The target is a response regulator from Cytophagales, and the sequence used here may be just one domain of it.

Target sequence: METQFTNSESRPTVLLVDDDEEDRMLMRMALESMEMSVPVQEFESGEKLLSFLHQETNGSSTAALNSWIVILDKYMPGMSGFDTLQQIKENPLWQRIPIVLFVNTQNQGEMELCVDLGATVCISKPLYFEEIKELMRQVYQHWLAQTSATSAQNLPIQ

Starting binder, a 65-residue minibinder: SKQERLLFIADLILKQYIELEMPDEQIQEVIDTRKLAANDPSPATLEIVRNRLIAFYKRIQAKKQ

Predicted starting complex, target first:
């Protein structure tokens, strides 16, 4: 519908999904430090993200016209990041959305599940602002350079 | 530590407040909140500081709109 065209300025929109307001604030500050305007939407839960995706794609096939990048925390009360990732990948309208999922990379079971569920990037959540800035720059610039969703093998992966 | 992280966040917000030429009273609020975290690292105080810093950041977002 027209909401997609109003929000689509030919640049990817970052969808930040994390229940921790402090972490979301630092990630938004990092995105705002970039040399270009980055559209950002914040969600405090997986449920809120899924509601947004349903609204944006309701009765419309404009999901392919939107460019979204989801940055998703695994550790959330209620619906986990894994549950959220699974629901996104099971929906044909959303399954090509690139997803960065923050997991404990030292936990082999979490890494295997993250990969098996189809996250584009599985990485440890950076704790320091400078690391967050670098991650956001690489994710956004990499995706901005792409004409369609592809593998994220050029992202800095642990 | 949570204290060190909040002091760092306060410094980032203060820098932005100064750059945006926010009112002197609001700049002082950030300074006072930073001092609170520096002087009392108790969990209850740090939670108050955290919530204030989030609110201060929202003022930055509103100003840039």
């Amino acid at each position: 519908m027209e909401t997609q065209f109003t929000n689509s300025e030919s640049r990817p929109t970052v969808l930040l999904v994390d229940d921790d307001e402090e972490d979301r604030m630092l990630m938004r500050m990092a995105l705002e430090s970039m040399e270009m305007s980055v559209p950002v939407q914040e969600f405090e839960s997986g449920e809120k993200l899924l509601s947004f995706l349903h609204q944006e794609t309701n009765g419309s096939s404009t999901a392919a016209l939107n460019s979204w990048i989801v940055i998703l925390d695994k550790y959330m009360p209620g619906m986990s990041g894994f549950d959220t990732l699974q629901q996104i990948k099971e929906n044909p309208l959303w399954q090509r959305i690139p997803i960065v999922l923050f997991v404990n990379t030292q936990n082999q079971g979490e890494m295997e599940l993250c990969v098996d569920l189809g996250a584009t990037v599985c990485i440890s959540k950076p704790l320091y602002f400078e690391e967050i800035k670098e991650l956001m720059r690489q994710v956004y610039q990499h995706w901005l350079a792409q004409t369609s969703a592809t593998s994220a093998q050029n992202l800095p992966i642990q | 530590s949570k204290q060190e992280r909040l002091l760092f966040i306060a410094d980032l917000i203060l820098k932005q407040y100064i750059e945006l030429e926010m009112p002197d009273e609001q700049i002082q609020e950030v300074i006072d909140t930073r001092k609170l975290a520096a002087n009392d690292p108790s969990p209850a105080t740090l939670e108050i500081v955290r919530n204030r810093l989030i609110a201060f950041y929202k003022r930055i977002q509103a100003k840039k709109q």

The site is mostly helical. It includes the target's acidic run of D20, E21, E22 and D23, the hydrophobic M25, L26 and M29, the charged R28 and E32, and a nearby stretch from P126 to F129. The binder faces it with its first and third helices. None of these binders has been made or assayed, and every structure and outcome is computed.

Each mutant is built on the best design so far, called the parent sequence, and compared with it.

## Mutant 1: I54K

In a word, the prediction for I54K is worse. In helix 3 of the binder, I54 rests against the target's E21. A lysine might seem a natural partner for that glutamate, but the mutant cannot be placed reliably on the target. The binder's K58 already pairs with E21, so a compact nonpolar side chain may be more useful here than another charge. The parent sequence keeps I54.

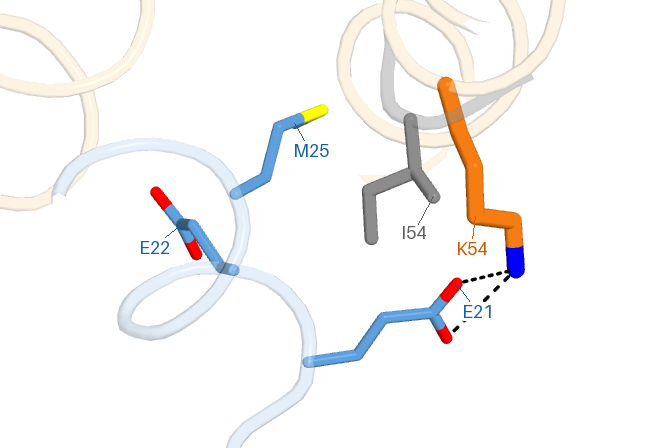
I54K beside target E21, E22 and M25, with the old side chain in gray, the new one in orange and the target's residues in blue. Throughout, dashed lines are the polar contacts of just the one model drawn; some don't hold up in repeat predictions, and the text doesn't count them.

## Mutant 2: R5M and L53V

Our calculations indicate that R5M with L53V disfavors complex formation. The binder's R5, in helix 1, forms salt bridges with the target's E22 and D23, while L53, in helix 3, only grazes target M25. With both substitutions, the binding geometry becomes uncertain. Methionine cannot pair with carboxylates, which makes R5M the likelier cause, but neither substitution is tried alone. Both are dropped.

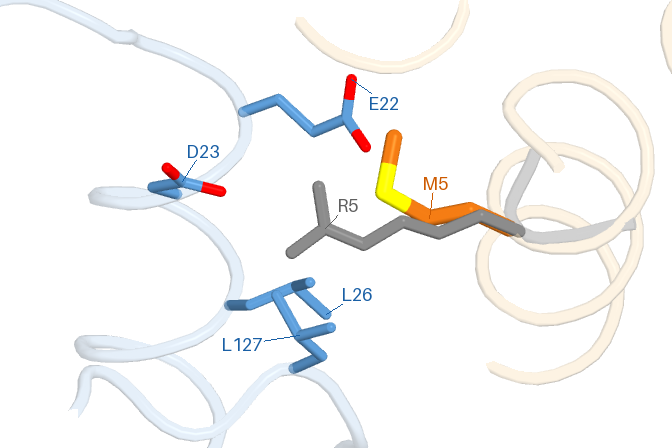
R5M near target E22, D23, L26 and L127, with the mutant laid onto the earlier design's pose.

## Mutant 3: R50P

The R50P change is predicted to hurt binding. From helix 3, the binder's R50 forms salt bridges with target D20 and E22 and also lies against E22. The proline mutant has no well-defined position on the target. Proline removes the positive charge and lacks the backbone NH that a helix uses for hydrogen bonding, so either loss could contribute. R50 stays.

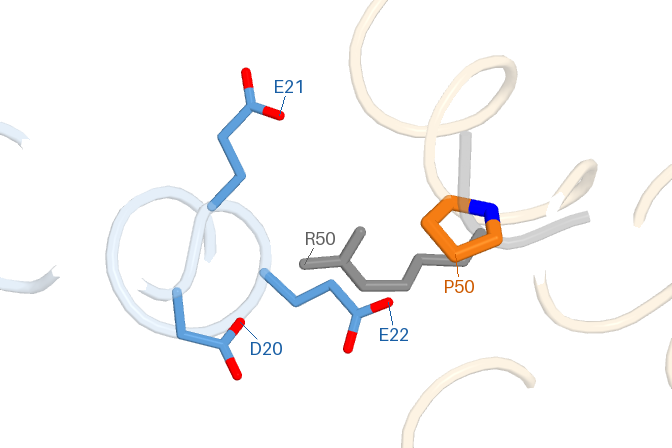
R50P next to target D20, E21 and E22.

## Mutant 4: Y57F

For Y57F, predicted affinity is similar to that of the parent sequence. The binder's Y57, in helix 3, lies across target M25, R28 and M29 and hydrogen bonds to E32. Phenylalanine keeps the packing and gives up the hydrogen bond, while binder I13 gains a contact with target M29. This suggests that the ring matters more than its hydroxyl. With no clear gain, Y57F is not carried forward.

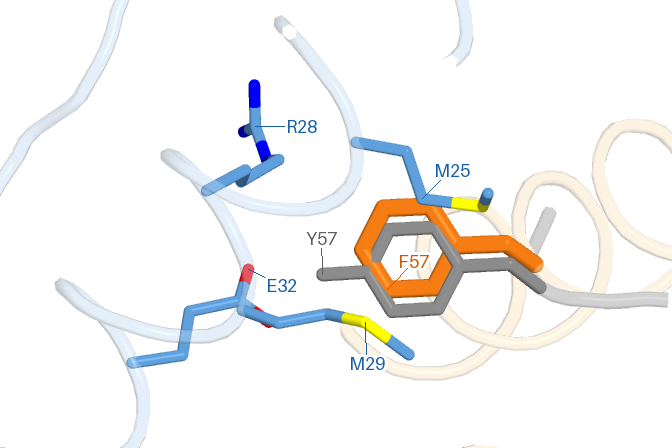
Y57F among target M25, R28, M29 and E32.

## Mutant 5: Q61G

Carrying Q61G, the binder is expected to bind much like the parent sequence. Q61, late in helix 3, only brushes the target's R28 and E42, and glycine makes no lasting contact at all. The glutamine apparently contributes little, since removing it costs almost nothing. The parent sequence is unchanged.

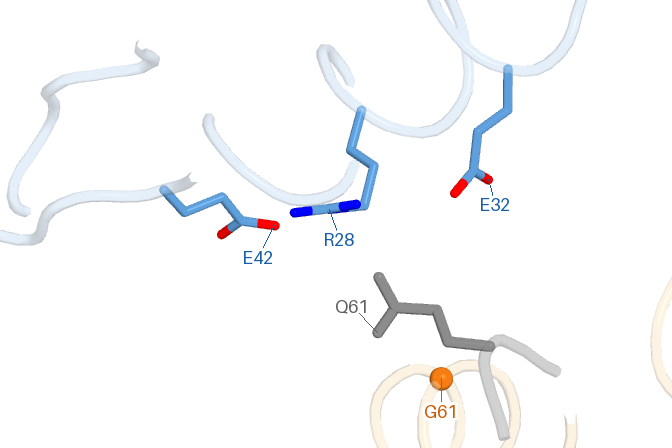
Q61G near target R28, E32 and E42.

## Mutant 6: K64N

With K64N, the modelled interaction with the target is essentially unaffected. The binder's K64 sits at the end of helix 3 and makes only slight contact with target E32. The shorter, uncharged asparagine loses even that. So marginal a contact seems dispensable in this design, and K64N is not adopted.

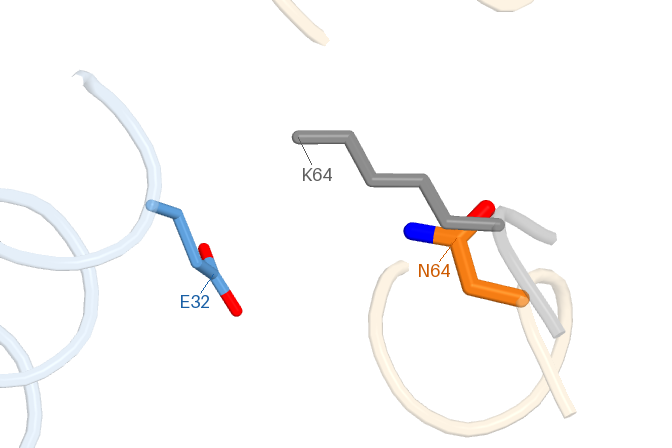
K64N near target E32.

## Mutant 7: K2R

Summed up in a word, K2R is predicted to be better. At the start of helix 1, the binder's K2 has no persistent contact with the target, whereas arginine just reaches target E22. Its longer side chain may bring the positive charge closer to the acidic run, although such a light contact is only a partial explanation. K2R joins the parent sequence.

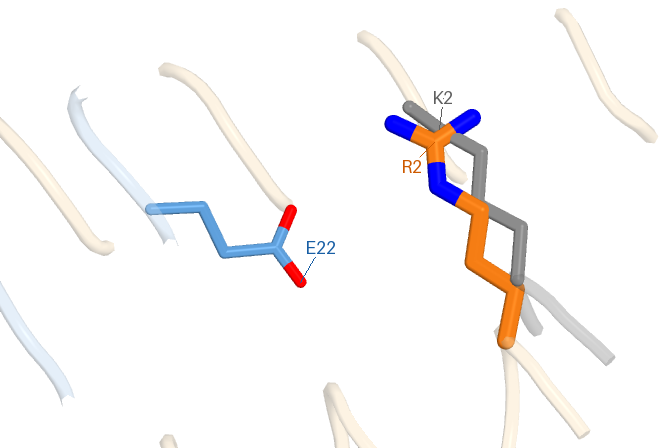
K2R near target E22.

## Mutant 8: Q16E and R50N

Our calculations indicate that Q16E with R50N strongly disfavors complex formation. The binder's Q16, in helix 1, only skims target M29, while R50 holds the salt bridges to target D20 and E22. No dependable arrangement of the complex emerges for the mutant. Asparagine is too short and too neutral to replace those bridges, and Q16E adds negative charge to a binder facing an acidic site. Losing R50 is the more plausible cause, but this pair cannot separate the two. Neither is kept.

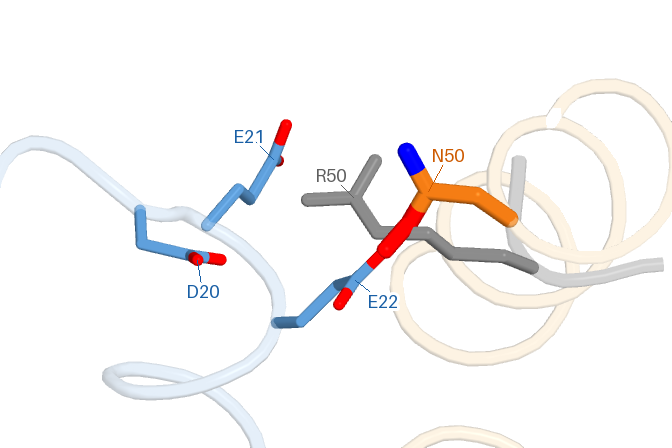
R50N beside target D20, E21 and E22.

## Mutant 9: Y57H

The Y57H change hurts predicted binding. Histidine at binder position 57 still meets target M25, R28 and M29, but lacks the tyrosine's hydrogen bond to E32. Phenylalanine also lacks that bond and is tolerated, so the missing bond is unlikely to be the whole reason. More probably, the smaller and more polar ring covers the two methionines less well. Y57 remains.

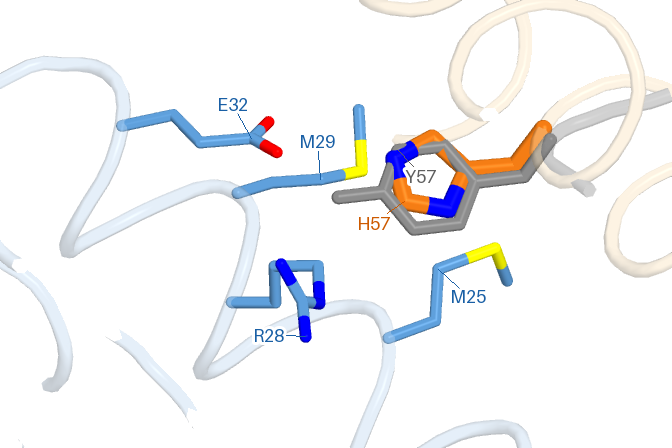
Y57H against target M25, R28, M29 and E32.

## Mutant 10: F8E

For F8E, computed affinity is higher than for the parent sequence. In helix 1, the binder's F8 leans on target F129. Glutamate preserves that contact and adds a hydrogen bond to the F129 backbone. Nearby, the backbone of binder S1 gains a hydrogen bond to target Y128, and binder R5 now both contacts target L127 and hydrogen bonds to its backbone.

Replacing the rigid ring with a slimmer, flexible side chain may let the start of helix 1 settle against the target's loop. F8E is carried forward.

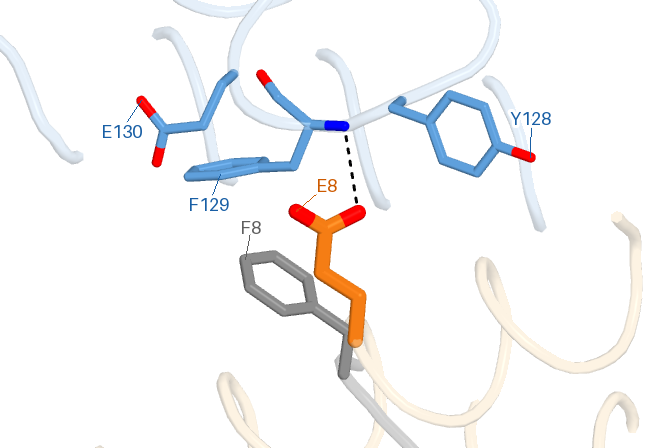
F8E beside target Y128, F129 and E130.

## Mutant 11: R50K

Carrying R50K, the binder is predicted to bind far worse than the parent sequence. Lysine keeps the positive charge, yet the salt bridges to target D20 and E22 disappear, leaving only a faint contact with E22. A new bridge from binder K64 to target E32 does not make up for them.

Arginine's broad guanidinium group can engage two carboxylates at once, which lysine's single amino group does less readily. Together with the proline and asparagine mutants, this suggests that position 50 needs arginine's reach and shape as well as its charge. R50 is retained.

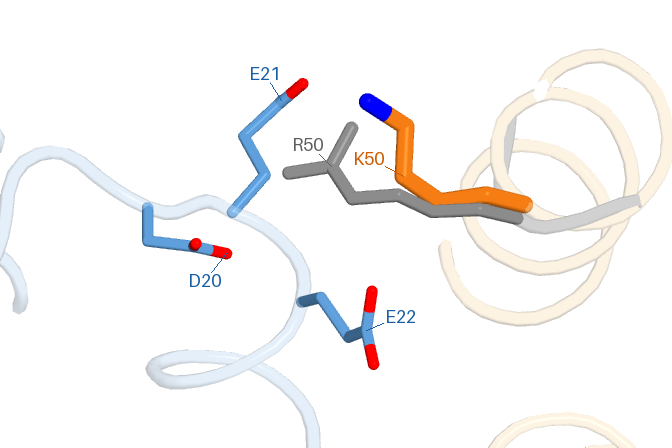
R50K facing target D20, E21 and E22.

## Mutant 12: E4K

Under E4K, interaction with the target is expected to stay about the same. The binder's E4, in helix 1, hydrogen bonds to target Y128, and lysine lies against that residue instead. One modest contact seems to substitute for the other, with little sensitivity to the reversed charge. The parent sequence keeps E4.

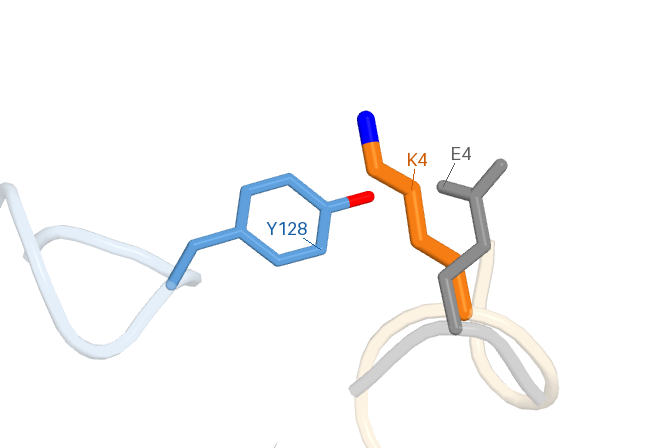
E4K next to target Y128.

## Mutant 13: E8M and Q61R

One word covers the prediction for E8M with Q61R: better. Methionine at binder position 8 gives up the hydrogen bond to the F129 backbone, but nestles against target L26, Y128 and F129, a nonpolar group suited to its flexible chain. At position 61, arginine turns glutamine's glancing contacts into a salt bridge with target E42 and packing along R28, despite their like charges.

Some contacts are lost: binder R5 with target L26, binder I54 with target M25, and the hydrogen bond from binder Y57 to target E32. Either substitution could account for the net gain, and both enter the parent sequence.

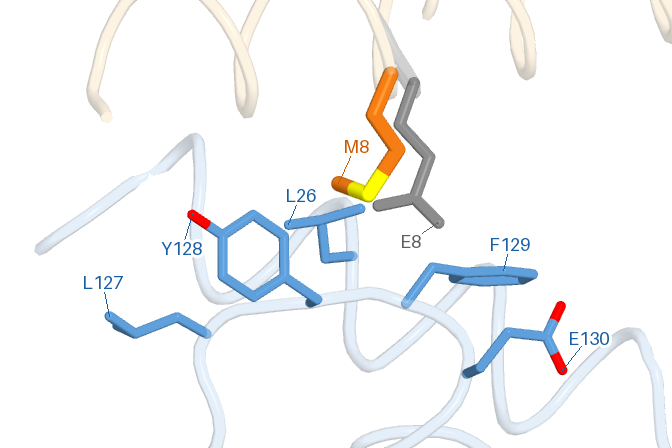
E8M among target L26, L127, Y128, F129 and E130.

## Mutant 14: I9Y

The calculations indicate that I9Y heavily disfavors complex formation. In helix 1, the binder's I9 fits against target E22, M25 and L26, in the middle of the site. With tyrosine there, the binder finds no convincing placement. The long, rigid ring is probably too bulky for this space and may hold the helices apart. I9 stays.

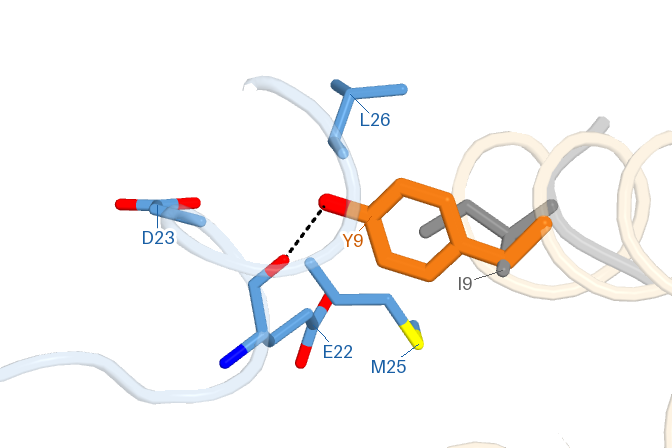
I9Y against target E22, D23, M25 and L26.

## Mutant 15: R61K

The R61K change is expected to hurt binding. Like arginine, lysine at binder position 61 lies along target R28, close to its positive charge, and forms a salt bridge with E42. The local contacts therefore do not explain the decline. Far away, binder R2 loses the salt bridge it makes with target E22 in the parent sequence, which may reflect a small shift of the whole binder. R61 is kept.

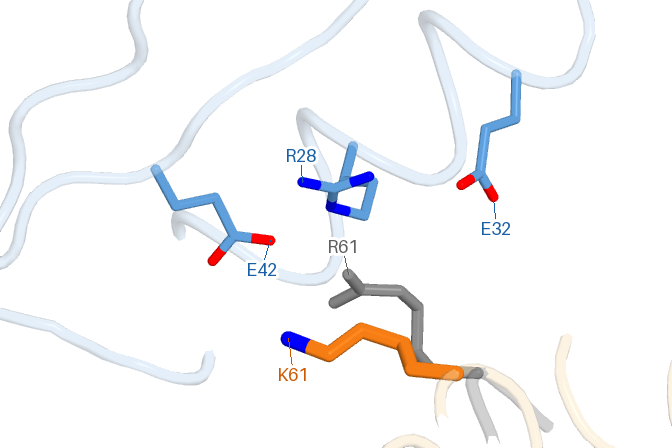
R61K near target R28, E32 and E42.

## Mutant 16: R61E

For R61E, predicted affinity is lower than for the parent sequence. Glutamate replaces the like-charge contact with target R28 by a salt bridge, and binder Y57 regains its hydrogen bond to target E32. However, the bridge to E42 is gone, and the new negative charge sits close to both E32 and E42. Repulsion from those two acids probably outweighs the gains, although the lysine result shows that charge is not the only consideration here. R61E is set aside.

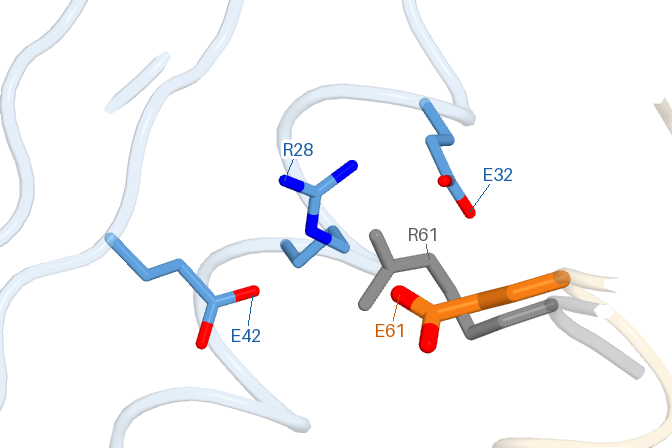
R61E among target R28, E32 and E42.

## Mutant 17: Y57W

Carrying Y57W, the binder is modelled to bind better than the parent sequence. Tryptophan contacts the same target residues as tyrosine: M25, R28 and M29. In this parent sequence the tyrosine has no hydrogen bond to E32 to lose. With no new partners to explain the gain, the likely reason is that the larger ring covers the existing ones more fully. That fits the earlier results, in which phenylalanine is neutral and the small, polar histidine is worse. Y57W is adopted.

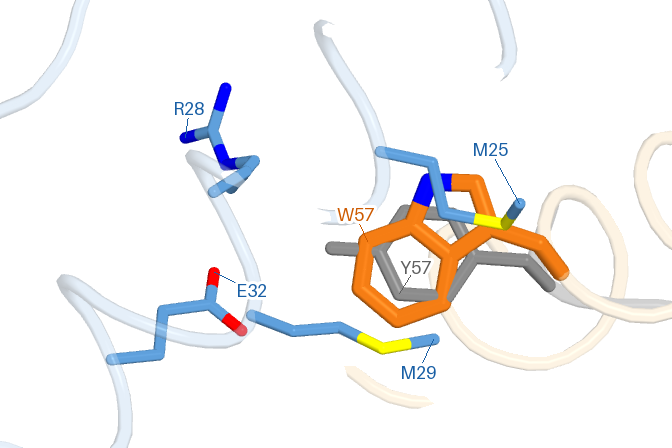
Y57W across target M25, R28, M29 and E32.

## The final design

Mutant 17 is the best design overall. It differs from the start by K2R, F8M (by way of glutamate), Y57W and Q61R. It is predicted to bind far better than the starting binder, and its interface is modelled with confidence. In this complex, binder R61 pairs with target E32 rather than E42, and binder K64 also bridges to E32.

Final sequence: SRQERLLMIADLILKQYIELEMPDEQIQEVIDTRKLAANDPSPATLEIVRNRLIAFWKRIRAKKQ

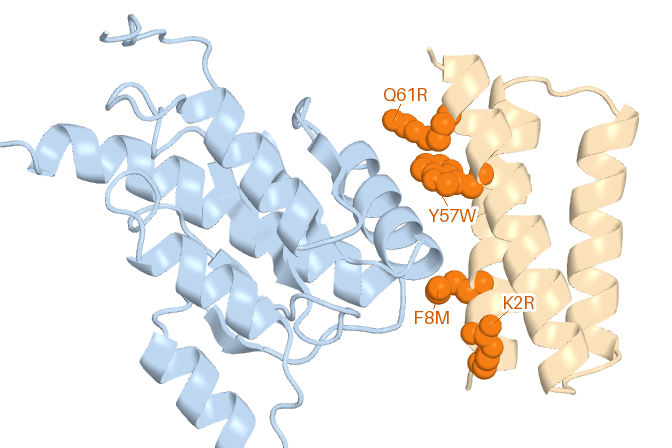
The whole final complex, with the target in pale blue, the binder in pale orange and the side chains that differ from the start as orange spheres.

## What this target wants

The predictions favor positive side chains facing the target's acidic run. The clearest case is arginine at binder position 50, which bridges target D20 and E22 and cannot be replaced even by lysine. Binder R5 pairs with target E22 and D23, R2 adds a bridge to E22, and K58, never varied, pairs with E21. Near target E32 and E42, arginine at position 61 is preferred to lysine or glutamate.

The nonpolar contacts call for side chains of the appropriate size. The predictions favor a large aromatic at binder position 57 over target M25, R28 and M29, with tryptophan the best of those tried. They also favor keeping the compact isoleucines at 9 and 54. Position 8 does well with a flexible side chain against target F129, either glutamate or, alongside R61, methionine. The unvaried L12 covers target M29 and F129, while positions 4 and 64 tolerate the substitutions tried.

The predictions argue against replacing R50, putting a bulky ring at 9, lysine at 54, histidine at 57 or an acid at 61. Removing the charge at 5 also looks risky, though it is only tried together with another substitution.